The target is the ribonuclease VapC: MTECPMYLLDTNVISELRKQEKANLGVQQFFQNVIEQNSRIYISAVTIGELRRGVDLIRYRGDQPQAELLETWLQTILNHYADQILDFTATEAQVWGRLRVPVANNAIDKQIAATALTYGLTLVTRNIKDFAGTGVPLLNPFEKFSKGN

The starting design is a 69-residue minibinder: DEENERRIRELVEDYRSAVRNPESTLDEIRELASKAARFIREYGSSAQLDEFYQEVLDYMFFGPSGFRR

Here is the predicted structure of the unmutated complex.
Amino acid sequence: MTECPMYLLDTNVISELRKQEKANLGVQQFFQNVIEQNSRIYISAVTIGELRRGVDLIRYRGDQPQAELLETWLQTILNHYADQILDFTATEAQVWGRLRVPVANNAIDKQIAATALTYGLTLVTRNIKDFAGTGVPLLNPFEKFSKGN
Amino acid sequence: DEENERRIRELVEDYRSAVRNPESTLDEIRELASKAARFIREYGSSAQLDEFYQEVLDYMFFGPSGFRR
């Protein structure tokens, strides 16, 4: 029996949810399927770092009301998904090193890919091209339609 | 039909009761959301399903912190 896919969410997918009912329809549909199937979703600790950077950048630029809203949102994610945040350990680091041969570009993206490969997860992201050649299973919910069948 | 509508209300209330109960785990709440969503998909309207999905998404990702509108 094939196990149901388990997902690792990239920053852009999680951030899209902040738009709520105005979010991309494919992203909304992806999360509706997650709810209905009770699918396991995971978040890399590296992605948490990217989300934290985004909130603090908005605060640094002086938009305090928006920064407070995003801080509350980030704390909800941390609280509700505490057991589903995946650390970046030596195991992931070994995979990450291999992914950067021969080219070391996209280092942060390749950390996230290494986590997905280590745990056997499908990486959910808008930026398929950034992960080309990594071998990680990918899903782009922003574009749900097949190319011309 | 009226039986299906009664069952939908029961399933949605089971979910909402779990959300209000401080002893509920997130796993329990997610399972109740899944059960209600599957029943509404099969026996309810698309409007009921869309409304329920939004309620669950608001809780799961925005919590009680005021991002509901």

The binder meets the target mainly through its second and third helices. Helix 2 makes mostly polar contacts with the target's E36, N38, R40 and Q84. Helix 3 lays hydrophobic side chains against the target's L17, F31, I35 and W73. All structures and binding effects here come from computation, not measurement.

Each candidate edits the current lead, which at first is the starting design. Edited positions always belong to the binder.

Would you expect Q54→H with R69→H to loosen the binder's hold on the target?

Result: No, the predicted hold is about the same. H54 rests against the target's E21, which the glutamine only grazed, and position 69 stays at the fringe of the target's Q20. Neither edit is kept.

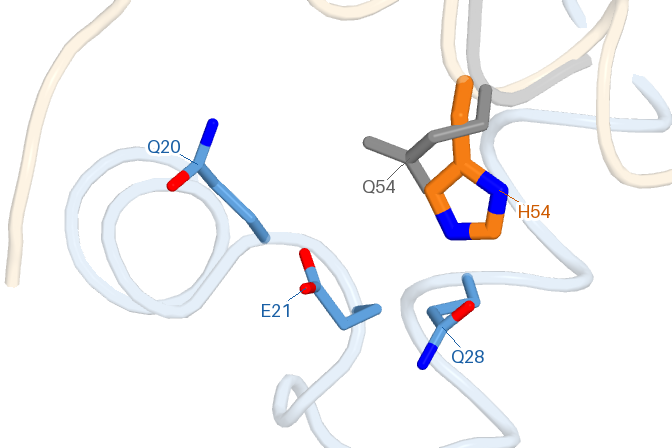
Q54→H near the target's Q20, E21 and Q28, with the old side chain gray, the new one orange and target residues blue. Each close-up shows one of several predicted models, with close polar atoms joined by dashes; the text goes by what most predictions agree on, which may be fewer bonds.

Does the candidate with L26→F and F61→A bind more tightly or more loosely?

Result: More tightly, by prediction. On helix 2, L26 touched only the target's H80, while F26 also reaches I41, Y81 and Q84. On helix 3, A61 keeps the target's L17 but gives up F31, I41 and Y81. The binder's R30 also switches its hydrogen bonding from the target's Q84 to N38. One ring seems to take over part of the other's territory, though neither edit can be credited alone. Both carry forward.

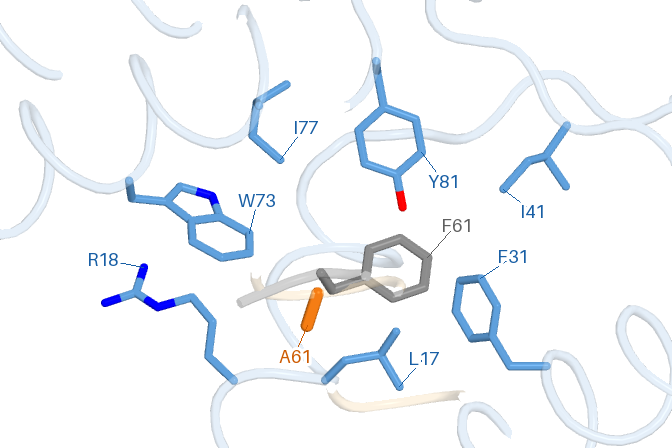
F61→A among the target's L17, F31, I41, W73 and Y81.

Is S24→L worth making?

Result: Not for binding, as no real change is expected. Neither side chain makes lasting contact with the target from this loop, so the leucine has nothing to grip. The current lead stays.

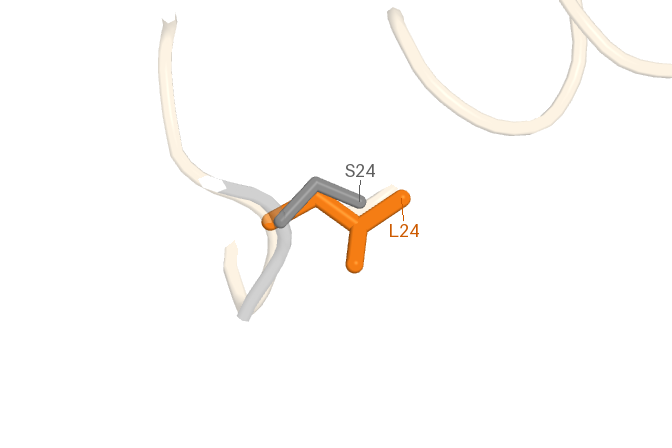
S24→L, with no target residue close enough to draw.

If we introduce L57→P and A61→V, should we expect an improvement?

Result: No, expect a steep decline, with no reliable binding pose. L57 lay against the target's F31 and I35, and A61 against L17. Proline lacks the backbone NH that a helix needs, so it plausibly disrupts helix 3, though the valine may contribute. Both are dropped.

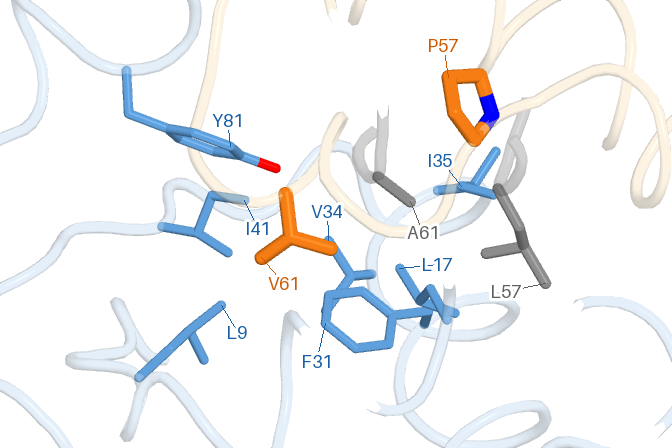
L57→P and A61→V laid onto the earlier design's pose, near the target's L17, F31 and I35.

Does G63→F with R69→K reduce the predicted affinity?

Result: Yes, sharply. F63 finds the target's W73, and K69 loses the arginine's faint touch on Q20. Meanwhile the binder's F26 leaves the target's H80, and Y59 and M60 lose backbone hydrogen bonds to H80 and Y81. Replacing a flexible loop glycine may shift the end of helix 3. Neither edit is kept.

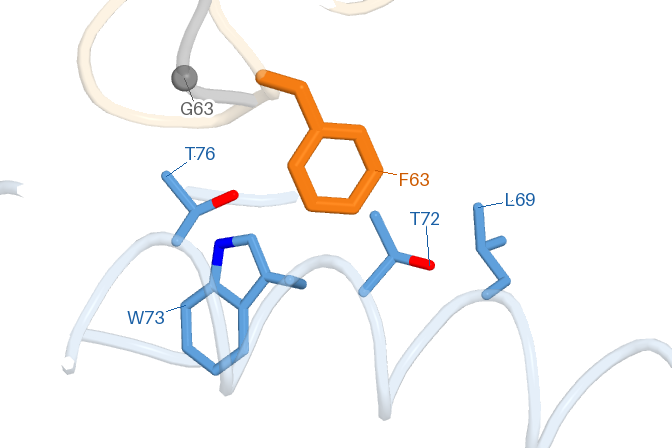
G63→F near the target's L69, T72, W73 and T76, with the old binder laid onto the new pose.

Would you expect R30→M with L57→I to loosen the hold?

Result: No, it is predicted to tighten. R30 hydrogen-bonded to the target's N38 but sat close to R40, another positive charge. M30 gives up those bonds, removes the likely repulsion and settles against the target's hydrophobic I35. I57 touches the target's F31 and I35, as leucine did. The contacts change more at position 30, but the edits are not tested apart. Both join the current lead.

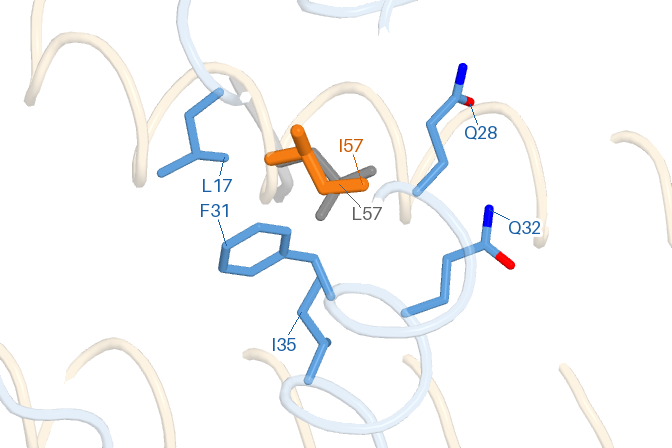
L57→I beside the target's L17, F31, Q32 and I35.

Do R41→K and A61→K make binding tighter or looser?

Result: Neither; it is modelled as about the same. K41 preserves the salt bridge to the target's E36. K61 still touches the target's L17 and adds a hydrogen bond to the backbone of K19. Losses elsewhere, including the bond from the binder's D58 to the target's Q20, may offset that. The current lead stays.

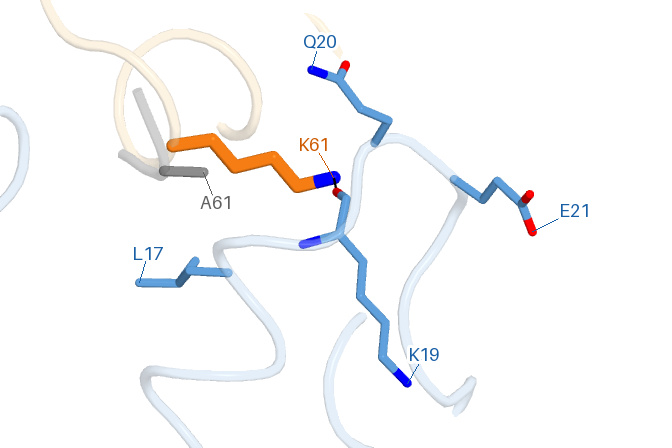
A61→K beside the target's L17, K19, Q20 and E21.

What about F26→R with A37→I: worth it?

Result: Not for binding, which is predicted to hold steady. R26 loses the ring's contact with the target's I41 but lies along H80 and Y81, hydrogen-bonding to both and to Q84. This partly polar patch seems to accept either large side chain. I37 meets the target's E36, where alanine only brushed I35. Neither edit is kept.

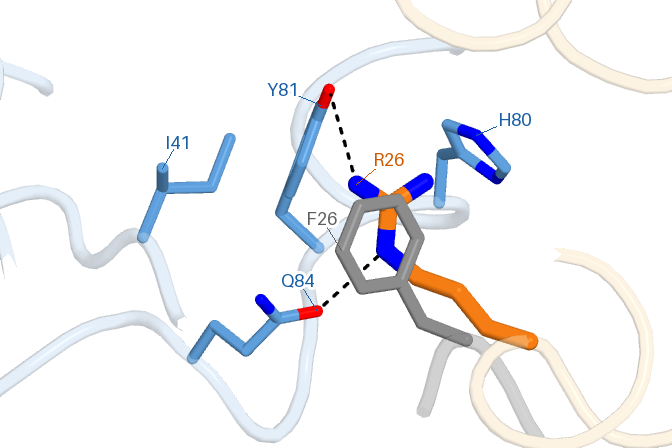
F26→R against the target's I41, H80, Y81 and Q84.

If we introduce F62→L, should the binder improve?

Result: Yes, an improvement is expected. F62 touched the target's R18, Q20 and W73. L62 keeps only Q20, which the binder's A61 now reaches too. The smaller side chain may let the end of helix 3 sit more comfortably, though the contacts alone do not explain the gain. The edit carries forward.

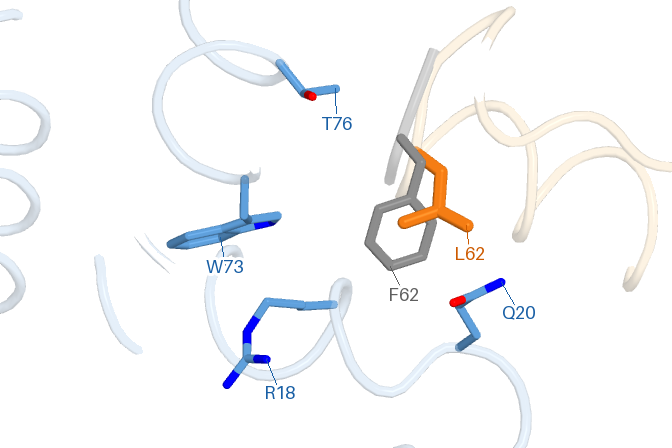
F62→L near the target's R18, Q20, W73 and T76.

Does E31→F with D58→N lower the predicted affinity?

Result: No, it seems steady. Position 31 only skims the target's N38 either way. D58 hydrogen-bonded to the target's Q20 while sitting near the negative E21. Neutral N58 sheds both the bond and the repulsion, which may cancel out. The current lead stays.

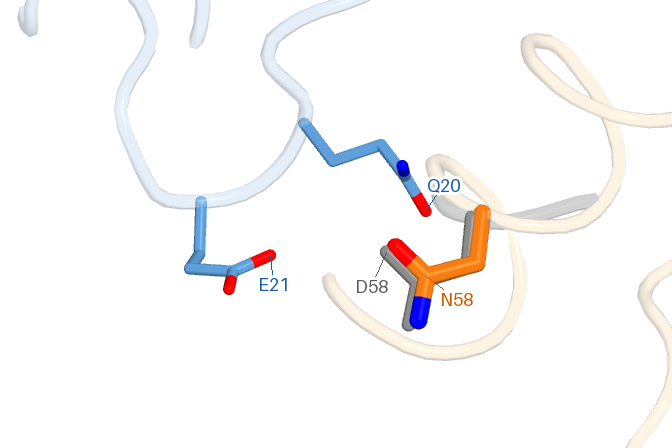
D58→N beside the target's Q20 and E21.

Would you expect Y53→Q with A61→G to loosen the hold?

Result: Yes, the predicted hold loosens greatly, and no dependable pose emerges. Y53 covered the target's Q32 and I35 and hydrogen-bonded to E36, while A61 touched L17 and Q20. Glutamine lacks the broad ring, and glycine has no side chain and tends to weaken helices. Either could be responsible, and both are dropped.

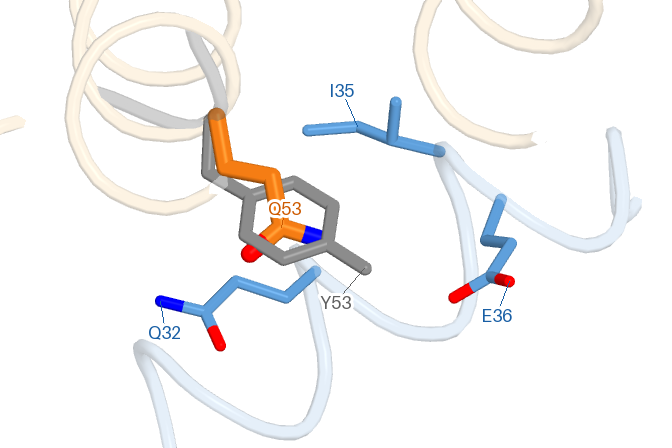
Y53→Q laid onto the earlier design's pose, by the target's Q32, I35 and E36.

With R38→Y and I57→V, is binding tighter or looser?

Result: Much looser, in the model. The binder's R38 hydrogen-bonded to the backbone of the target's E36, whereas Y38 finds no stable partner. Valine, a carbon smaller than isoleucine, hardly reaches the target's F31. Both helices lose a contact, so the blame cannot be assigned. Neither edit is kept.

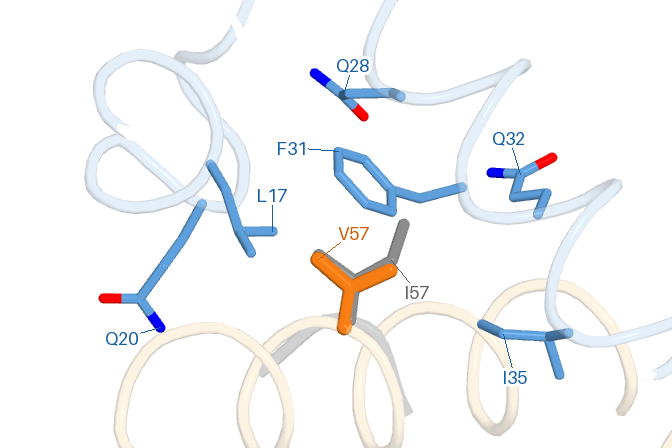
I57→V facing the target's L17, F31, Q32 and I35.

Is E31→R with M60→F worth making?

Result: Probably not; binding is predicted to fall a long way. Position 31 remains marginal. M60 lay against the target's F31 and I35, and F60 adds L17, I41 and Y81, but the neighbouring Y59 loses its backbone hydrogen bond to the target's H80. The rigid ring may fit poorly despite touching more, though the arginine cannot be cleared. The current lead stays.

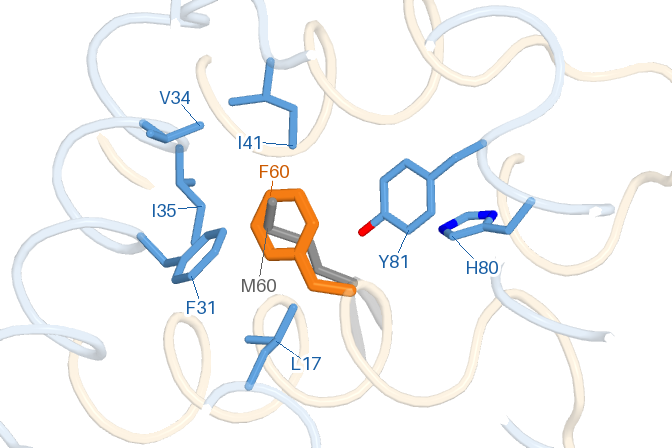
M60→F among the target's L17, F31, I35, I41 and Y81.

If we introduce M60→I, should we expect a gain?

Result: No, expect a large decline. I60 retains methionine's contacts with the target's F31 and I35 and its backbone bond to Y81. Only the binder's A61 slips off the target's Q20, which hardly explains so large a drop. The site may need methionine's flexible, unbranched shape, which would fit the phenylalanine result too. M60 stays.

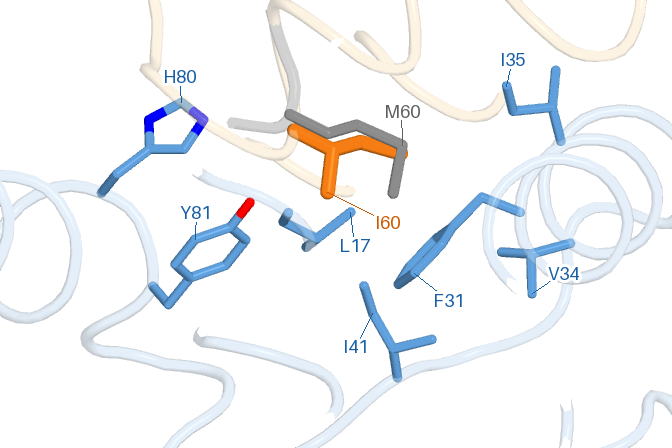
M60→I among the target's F31, I35, I41 and Y81.

Does V56→P with D58→R reduce the predicted affinity?

Result: Yes, drastically, leaving no trustworthy pose. V56 sat against the target's I35, and D58 bonded to Q20. Arginine might seem to suit the target's nearby E21, but a proline within helix 3 probably distorts the binding face and masks any such effect. Both are dropped.

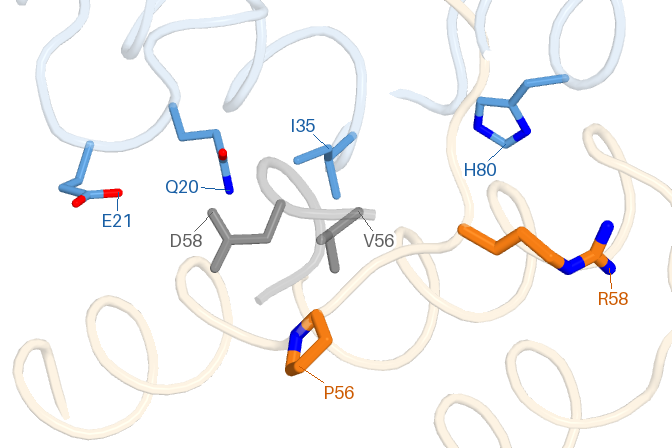
V56→P and D58→R laid onto the earlier design's pose, near the target's Q20, E21, I35 and H80.

Would you expect F26→V with R41→P to loosen the hold?

Result: Yes, it is predicted to loosen. Short V26 only grazes the target's H80 and Q84 and misses I41 and Y81. P41 forfeits the salt bridge to the target's E36 and may disturb helix 2. The binder's Y53 and Y59 also lose hydrogen bonds to the target. Neither edit is kept.

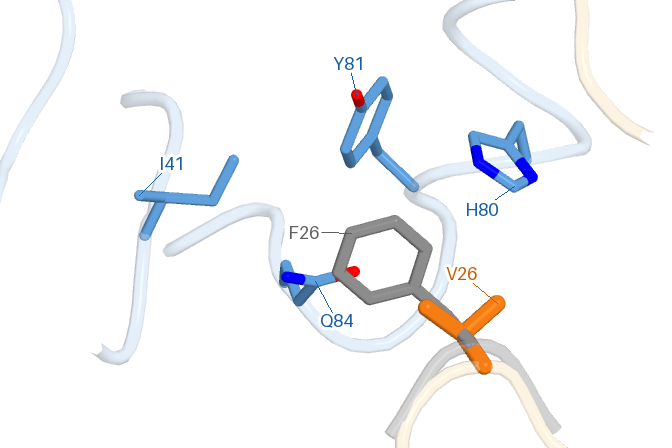
F26→V facing the target's I41, H80, Y81 and Q84.

Does A61→Y make binding tighter or looser?

Result: Looser, by prediction. Y61 keeps the target's L17 and Q20 and adds R18 and W73, but the binder's L62 loses Q20 and F26 loses I41. The bulky ring seems to unseat other contacts, whereas a flexible lysine was tolerated here in an earlier lead. A61 stays.

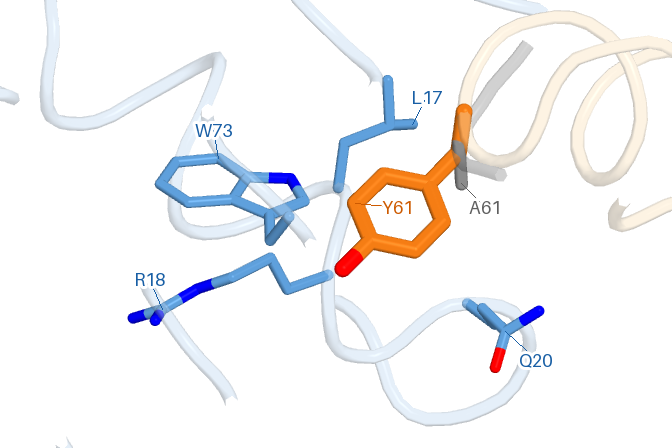
A61→Y beside the target's L17, R18, Q20 and W73.

The best design is the F62→L candidate, which also carries L26→F, R30→M, L57→I and F61→A. It is predicted to bind far better than the start, with a confidently modelled interface.

Its sequence is: DEENERRIRELVEDYRSAVRNPESTFDEIMELASKAARFIREYGSSAQLDEFYQEVIDYMALGPSGFRR

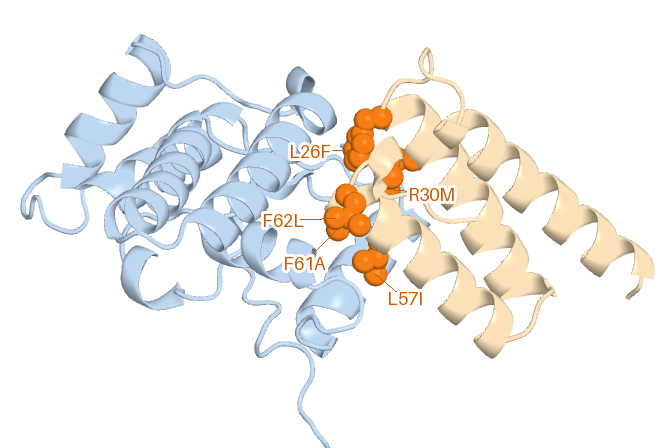
The final complex, with the target pale blue, the binder pale orange and side chains that differ from the start as orange spheres.

So what does this target want? The predictions favor well-fitted hydrophobic cover over its F31 and I35, supplied by the binder's M30, Y53, V56, I57 and M60. Position 60 prefers methionine among the residues tried. Position 26 suits a large side chain that spans the target's H80, Y81 and Q84, whether phenylalanine or arginine. Near the target's L17 and Q20, alanine at 61 and leucine at 62 fare better than aromatic rings.

Around that core, the favored designs keep a positive charge at 41 for the target's E36, hydrogen bonds from S34, R38 and Y53 to that same residue, and backbone bonds from Y59 and M60 to the target's H80 and Y81.

The predictions argue against prolines in the binding helices and, less directly, against shrinking positions 26, 53 or 57 or adding bulk at G63, since all of these are tested only in pairs. Extra contact is no guarantee of a predicted gain when it displaces contacts already in place.